# A minibinder against the PpiC domain of SurA

The target was the PpiC domain of the chaperone SurA from Hahella chejuensis. Its binding site ran across a helical surface and the adjoining loops, mixing charged and polar side chains with a few nonpolar ones. The binder was an 86-residue minibinder that faced this site with its third and fourth helices and the loop between them.

Target sequence: AEEYHLAHILIALPENPSDAQRKEAESKVEKIRSQLDQGVDFKQLAITYSDASTATQGGDLGWRKPDQVPSLFADVAPKLAPGQTSEPIRNSSGVHFVAMLE

Starting binder sequence: MSELEKLRRKAEKYLRAYLEAKSGEEREKYYEKIKEIEKEFVELAKKSPKAKLYKTLLDALITVYKNDPDDLEAARRIVERFEALV

This is the structural model for those sequences.
């Protein structure tokens, strides 16, 4: 496909999180993974759990050409099937999920 | 006032009452009202992106209640996001 319709969830963490901060973030990750397995819509989960500015819009990043995909997702996003969500992706900003919506 | 705005205001009242409920019984009462009003957004959501977002937020709260009615942090985030839509 020439374009990807992507959505995103961020569970924000500072660079050196406390144990409590890490445990809280992983609890949210577990809730997200469990609900994805139950078939809950990704946009609902973004609204509920995501710290990103796009959260109120369901994490929707819109249609992206390959060179417009955020670098964090560049290797993962093309490998997702429509409706598929990535495994958790961790970086200095926190824990991320990316989904191919269609 | 538009139909969407009337429904939004009504839904906002129920969401706020849900958060402010003093008992599980009171919270369940407003949960039931939220389920009812979510159905009223179905037709509007087909033709209004904003109505679709409101419906998705209501669905998110319904899901939170089904999974853990005591997770008020998640509920509060949803209500705040509902109120913040422009």
């Amino acid at each position: 496909a020439e374009e990807y319709h992507l959505a995103h969830i961020l569970i924000a963490l500072p660079e050196n999180p406390s144990d409590a901060q890490r445990k809280e973030a992983e609890s949210k990750v577990e809730k997200i993974r469990s609900q994805l397995d139950q078939g809950v819509d990704f946009k609902q989960l973004a609204i509920t759990y995501s710290d990103a500015s796009t959260a109120t819009q369901g994490g929707d990043l819109g249609w992206r050409k390959p060179d417009q995909v955020p670098s964090l997702f560049a290797d993962v996003a093309p490998k997702l099937a429509p409706g598929q969500t990535s495994e958790p992706i961790r970086n200095s900003s926190g824990v991320h999920f990316v989904a191919m919506l269609e | 006032m538009s139909e969407l705005e009337k429904l939004r205001r009504k839904a906002e009242k129920y969401l706020r009452a849900y958060l402010e409920a003093k008992s599980g019984e009171e919270r369940e009462k407003y949960y039931e009202k939220i389920k009812e009003i979510e159905k009223e957004f179905v037709e509007l959501a087909k033709k209004s992106p904003k109505a679709k977002l409101y419906k998705t937020l209501l669905d998110a709260l319904i899901t939170v209640y089904k999974n853990d009615p005591d997770d008020l942090e998640a509920a509060r985030r949803i209500v705040e996001r509902f109120e913040a839509l422009v």

All structures and outcomes here were computed, not measured. In each trial, a script made replacements in the parent sequence, meaning the best design up to that point, and the variant was compared with that parent. Replacements always refer to the binder.

## The contact with the target's loop

In trial 1, L53M seemed to disfavor complex formation in the prediction, relative to the parent sequence. Binder L53, on helix 3, rested against target Q57, and the methionine kept that contact. Over on helix 4, however, binder L85 lost its packing against target T56. The longer, more flexible side chain may have altered how this end of the binder settled onto the loop. Leucine was kept.

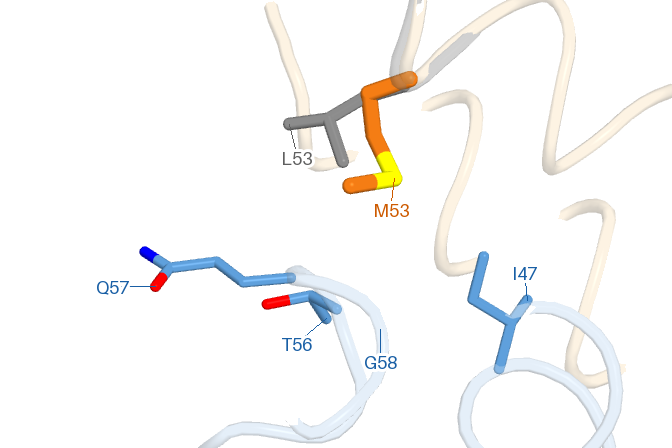
L53M is shown near target I47, T56, Q57 and G58, with the old side chain in gray, the new one in orange and target residues in blue. These views use one predicted model apiece and draw its polar contacts as dashes; the text counts only contacts that most of the models share.

## Helix 4 and the target backbone

For trial 2, modeling suggested that R81K greatly loosened binding. Binder R81, on helix 4, hydrogen-bonded to the backbone of target A46, I47 and S50, where a helix gives way to a loop. The lysine variant could not be placed reliably. Lysine preserves the positive charge, so the likely loss was arginine's reach and its flat guanidinium group, which can donate hydrogen bonds to several carbonyls at once.

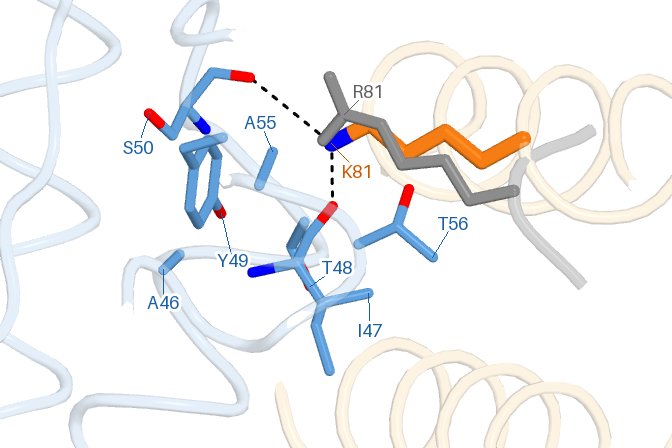
R81K is shown beside target residues A46 through S50, A55 and T56.

With R81Y, in trial 3, predicted affinity fell far below that of the parent sequence. No dependable arrangement emerged to show what the tyrosine did in place of arginine's backbone hydrogen bonds. A rigid ring tipped with a hydroxyl was probably a poor substitute for a flexible, charged donor, and R81 stayed.

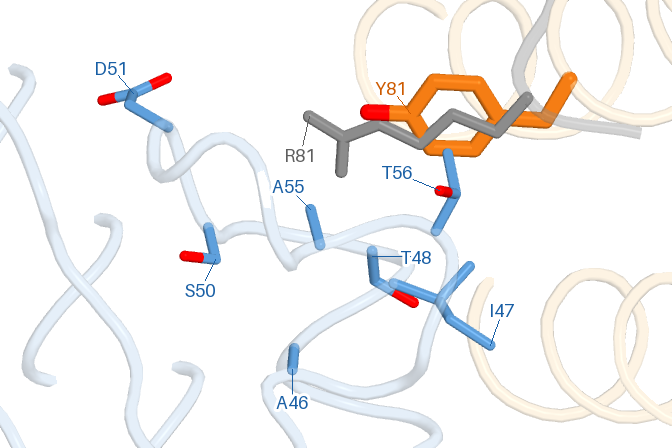
R81Y is shown with nearby target residues, including A46, I47, S50 and D51.

Trial 4 combined R77E and I78S, which, per the model, probably lowered affinity by a wide margin. Binder R77 hydrogen-bonded to the backbone of target T48, Y49 and S50, lay against Y49 and formed a salt bridge with target D51, although it also sat near the like charge of target K28. Its helix 4 neighbor I78 packed against target T48.

The variant's position on the target was uncertain. Glutamate cannot donate those hydrogen bonds and might repel target D51, while serine offers little packing surface. Either replacement could have contributed, and neither was carried forward.

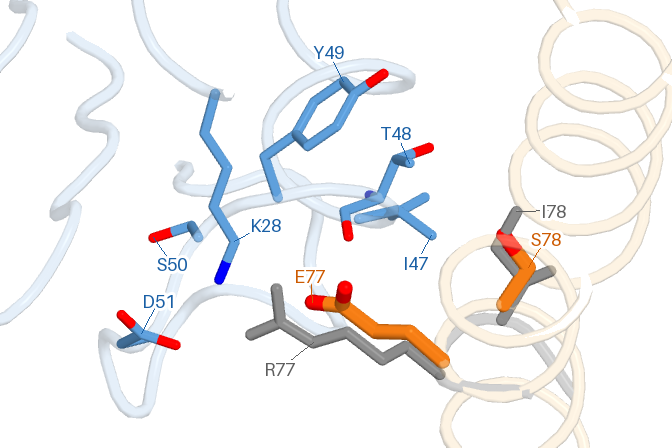
R77E and I78S are laid onto the parent's pose, beside target K28 and I47 through D51.

## Helix 3, the connecting loop and helix 4

In trial 5, the prediction was that A60Y with N67H would make binding much weaker. Both positions lay on helix 3, where binder A60 sat against target Q44 and binder N67 hydrogen-bonded to target Q35. The new contacts could not be assigned with confidence. Tyrosine may have crowded a closely fitting spot, or histidine may have disrupted the hydrogen bond, but the pair was dropped without separating these effects.

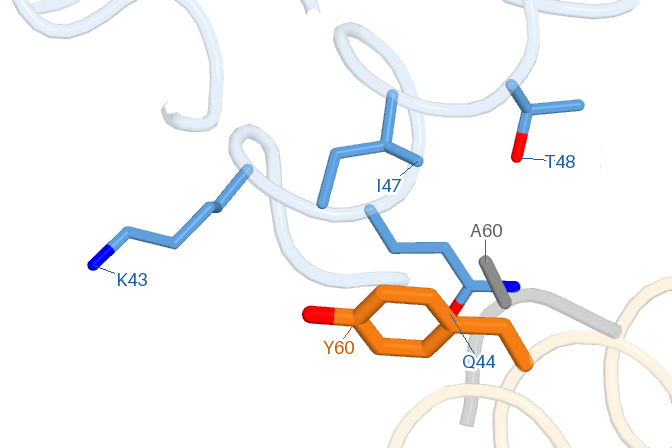
A60Y is shown with target K43, Q44, I47 and T48.

Relative to the parent sequence, T63N with L85D in trial 6 was predicted to disfavor the complex. Binder T63, on helix 3, packed against target V40 and hydrogen-bonded to target Q44, a double role suited to its methyl and hydroxyl groups. Binder L85 leaned on target T56. The variant gave no trustworthy pose, but both replacements removed nonpolar surface, which might explain the decline. Neither was kept.

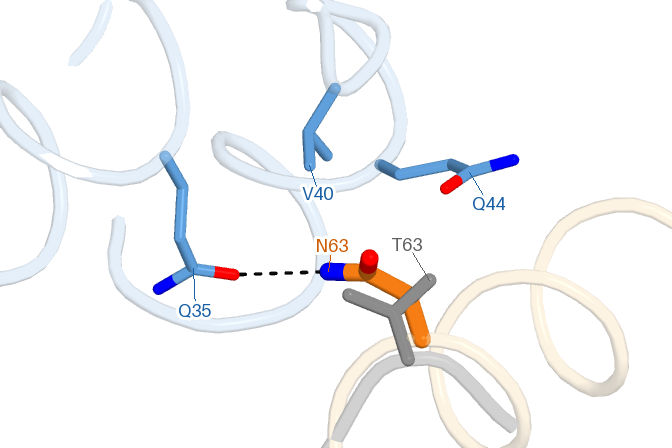
T63N is shown with target Q35, V40 and Q44.

Modeling of trial 7 suggested that D71K loosened binding sharply. Binder D71, in the loop between helices 3 and 4, formed a salt bridge with target K31. Although the lysine's placement was unresolved, reversing the charge presumably exchanged that attraction for repulsion. Aspartate remained.

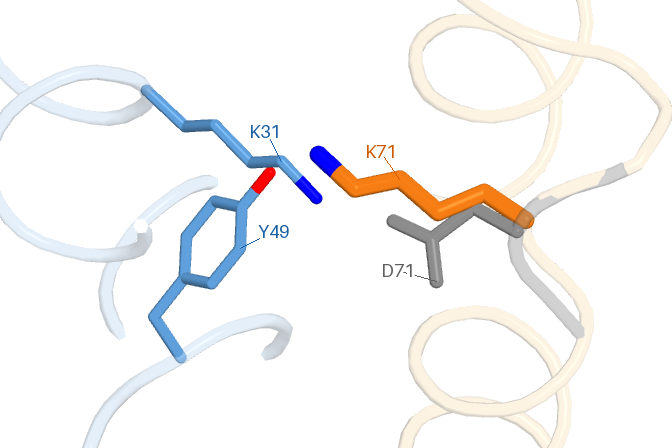
D71K is overlaid on the parent's pose, near target K31 and Y49.

R81W, in trial 8, left computed affinity greatly diminished versus the parent sequence and was discarded. The model found no convincing fit to succeed the one in which arginine bonded to the backbone of target A46, I47 and S50. Tryptophan has a ring NH, but its bulky indole probably could not reproduce that geometry.

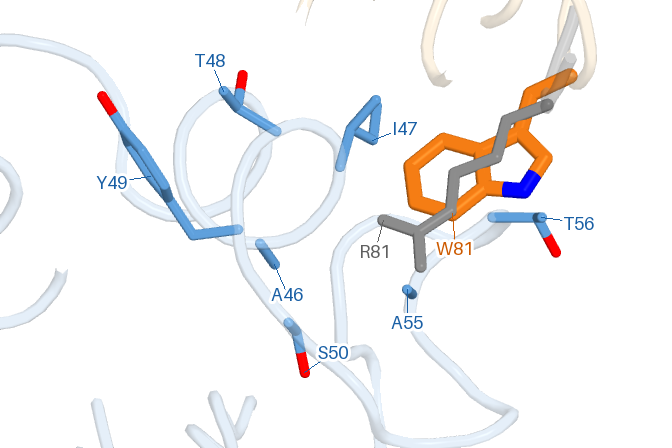
R81W is shown beside target A46 through S50, A55 and T56.

## Helix 3 beside target Q44

Per the model, D59E in trial 9 probably lowered affinity. Binder D59, on helix 3, only grazed target Q44, and the glutamate variant had no well-defined pose. Since the charge was unchanged, the extra methylene may have pushed an acidic group into a place where it was poorly accommodated. The parent sequence stood.

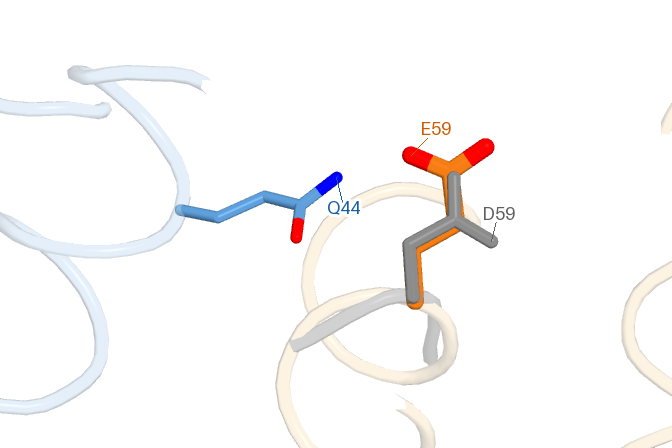
D59E is shown next to target Q44.

In trial 10, D59G was predicted to make binding stronger. Like the aspartate, glycine made only marginal contact with target Q44, so the contacts did not explain the gain. Taken with D59E, the result suggested that an acidic side chain here cost more than it contributed, through either bulk or charge. The G59 variant became the parent sequence.

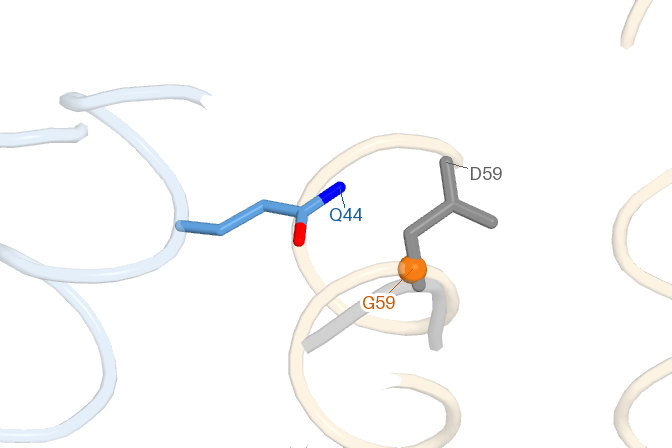
D59G is shown next to target Q44.

## The face of helix 4

Against this new parent sequence, R81L in trial 11 seemed in the model to disfavor complex formation strongly. Binder R81 now hydrogen-bonded to the backbone of target I47 and S50, whereas the leucine variant could not be positioned with any certainty. Leucine suits a helix, but its side chain has no donor, and nonpolar surface apparently did not compensate. It was not retained.

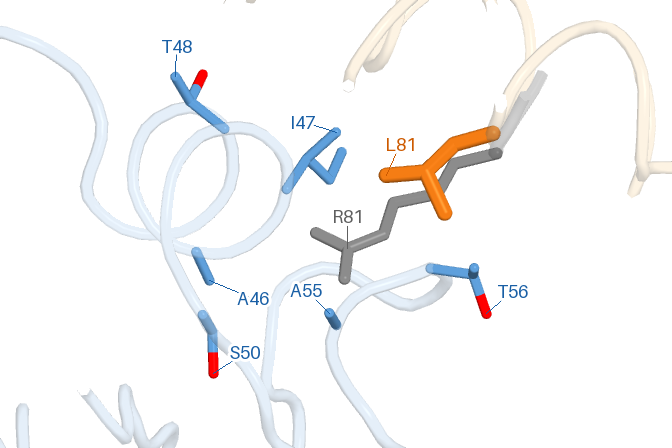
R81L is shown with target A46, I47, T48, S50, A55 and T56.

For trial 12, modeling suggested that N67D with R81H loosened binding severely. Binder N67 had both packed against and hydrogen-bonded to target Q35, while R81 held the target backbone. The variant's contacts were uncertain. Aspartate removes the amide donor and adds a charge, and histidine is shorter than arginine and usually neutral. The loss resembled those of other R81 replacements, though N67D may have shared in it. Both were dropped.

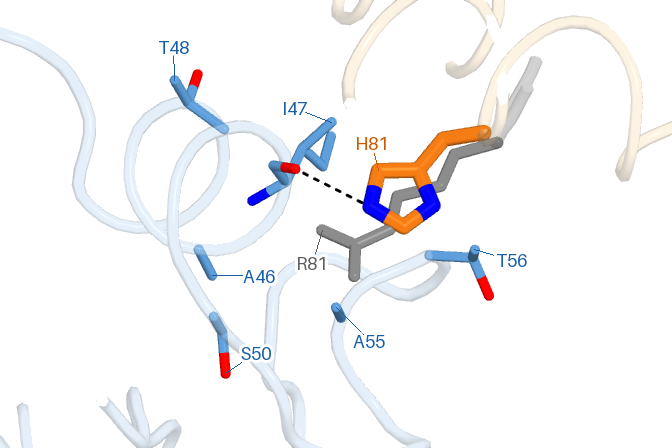
R81H is shown among target residues including A46, I47 and S50.

With A74V and R77K in trial 13, expected affinity dropped far below that of the parent sequence. Binder A74 just brushed target T48, while binder R77 engaged target D51 and the backbone of T48 through S50. No reliable pose was obtained. Lysine could in principle preserve a salt bridge, but probably not the whole hydrogen-bond network, and valine added branched bulk near the interface. The pair was set aside with the cause unresolved.

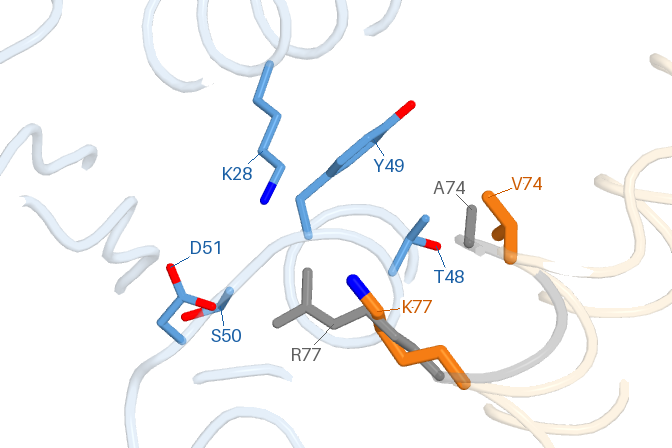
R77K and A74V are shown with target K28 and T48 through D51.

Per the model, R77F alone in trial 14 probably reduced affinity a great deal. Phenylalanine would remove the like-charge pairing with target K28 and might still lie against target Y49, but it could neither bond to the backbone nor pair with target D51. The variant had no settled placement. By inference, arginine's polar contacts outweighed any repulsion from target K28, and R77 stayed.

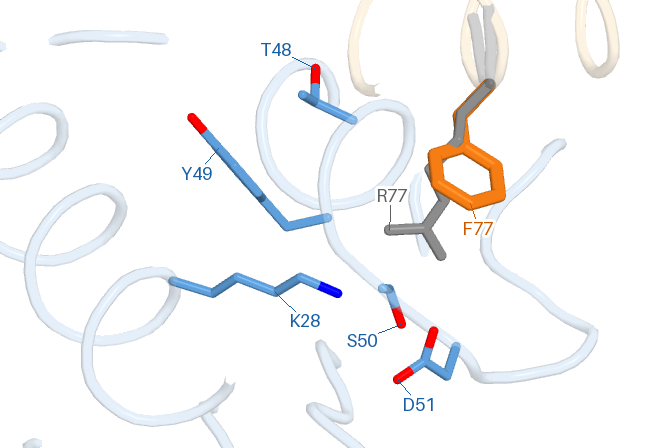
R77F is laid onto the parent's pose, with target K28 and T48 through D51.

In trial 15, the prediction was that L53V with R77K would make binding far weaker. Valine shortened the binder side chain that reached target Q57, and lysine again removed the guanidinium beside target D51. Where the new side chains sat remained unclear. R77K was common to this trial and trial 13, making it the likelier cause, but it was never tested alone. Neither replacement was kept.

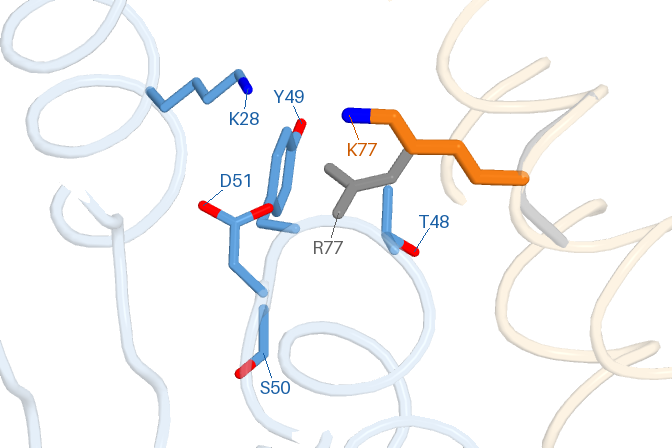
R77K is superimposed on the parent's pose, near target K28, Y49, S50 and D51.

## The surface around target I47 and T48

Relative to the parent sequence, I78V in trial 16 was predicted to favor complex formation strongly. Binder I78 had packed against target T48, and the valine packed against both I47 and T48. Valine keeps isoleucine's branched, nonpolar character with one carbon fewer, so the trimming may have let helix 4 seat more snugly. V78 joined G59 in the parent sequence.

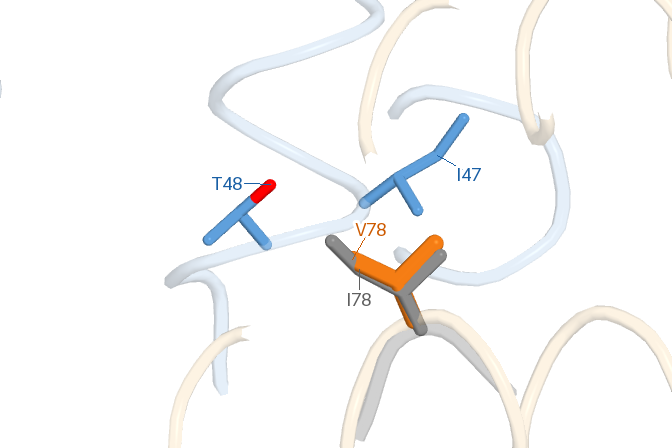
I78V is shown with target I47 and T48.

Modeling of trial 17 suggested that V78Y loosened binding drastically. Valine's packing against target I47 and T48 gave way to a complex that could not be modeled with confidence. If even isoleucine was somewhat large for this space, a tyrosine ring would plausibly hold the surfaces apart. Valine was retained.

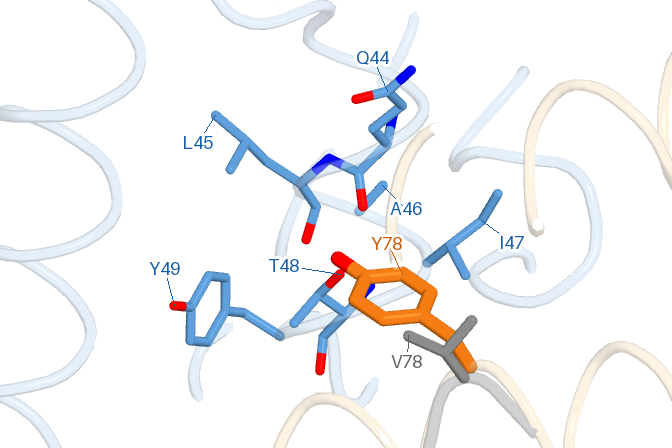
V78Y is laid onto the parent's pose, beside target Q44 through Y49.

A60E, in trial 18, left predicted affinity much diminished versus the parent sequence. Binder A60 by now nestled against target Q44 and I47, and no credible pose was found with glutamate. A longer, charged side chain probably crowded this spot or lost water without gaining a partner. Crowding would also fit the earlier variant containing A60Y. Alanine stayed.

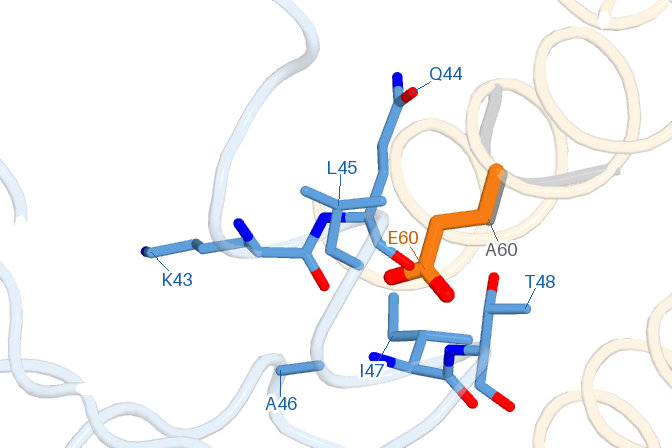
A60E is overlaid on the parent's pose, beside target K43 through T48.

Trial 19 paired T56L with N67Q, which, per the model, probably boosted affinity. On helix 3, binder T56 had been packing against target I47 alone, and leucine reached target K43 as well. Binder N67 at this stage touched target Q35 without a hydrogen bond; glutamine kept that packing and added a hydrogen bond to target Q38.

Leucine may have better covered the aliphatic stem of the target lysine, and glutamine's extra methylene may have brought its amide within range of a new partner. The gain could not be assigned to either alone, and both were carried forward.

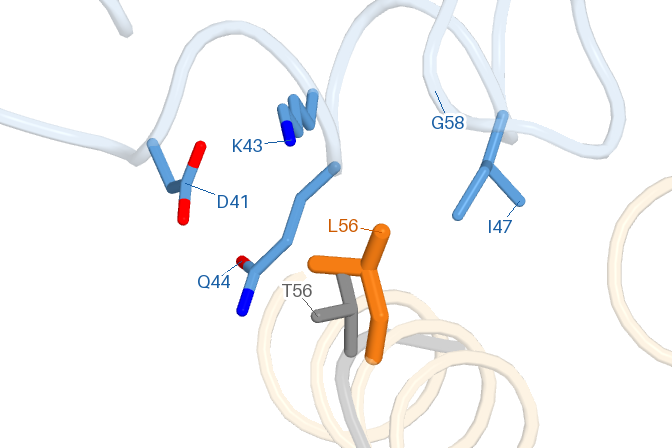
T56L is shown with target D41, K43, Q44, I47 and G58.

## The whole interface

The best design came from trial 19 and carried T56L, D59G, N67Q and I78V. It ranked far above the starting design in the predictions, and its interface was modeled with confidence.

Final binder sequence: MSELEKLRRKAEKYLRAYLEAKSGEEREKYYEKIKEIEKEFVELAKKSPKAKLYKLLLGALITVYKQDPDDLEAARRVVERFEALV

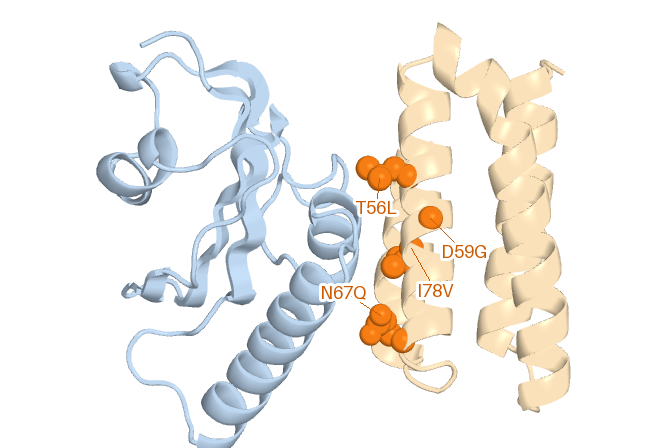
The final complex is shown with the target in pale blue, the binder in pale orange and side chains that differ from the start as orange spheres.

The predictions most consistently favored arginines at binder positions 77 and 81, donating hydrogen bonds to the target backbone from A46 to S50, with R77 also pairing with target D51. Every variant lacking either arginine fared far worse, and at position 81 even lysine alone was no substitute. They also favored aspartate over lysine at binder position 71, opposite target K31.

Around target I47 and T48, the predictions favored compact nonpolar side chains, with alanine at binder position 60 and valine at 78. Glycine was preferred to an acid at 59, and leucine to methionine at 53. Support for binder L56 and Q67, and for keeping T63 and L85, came only from paired replacements, but pointed to leucines for packing and neutral polar groups facing the target's glutamines. The changes to avoid, on these predictions, were losing either arginine, reversing the charge at 71, and putting bulk or charge into the close-fitting positions between the helices and the target.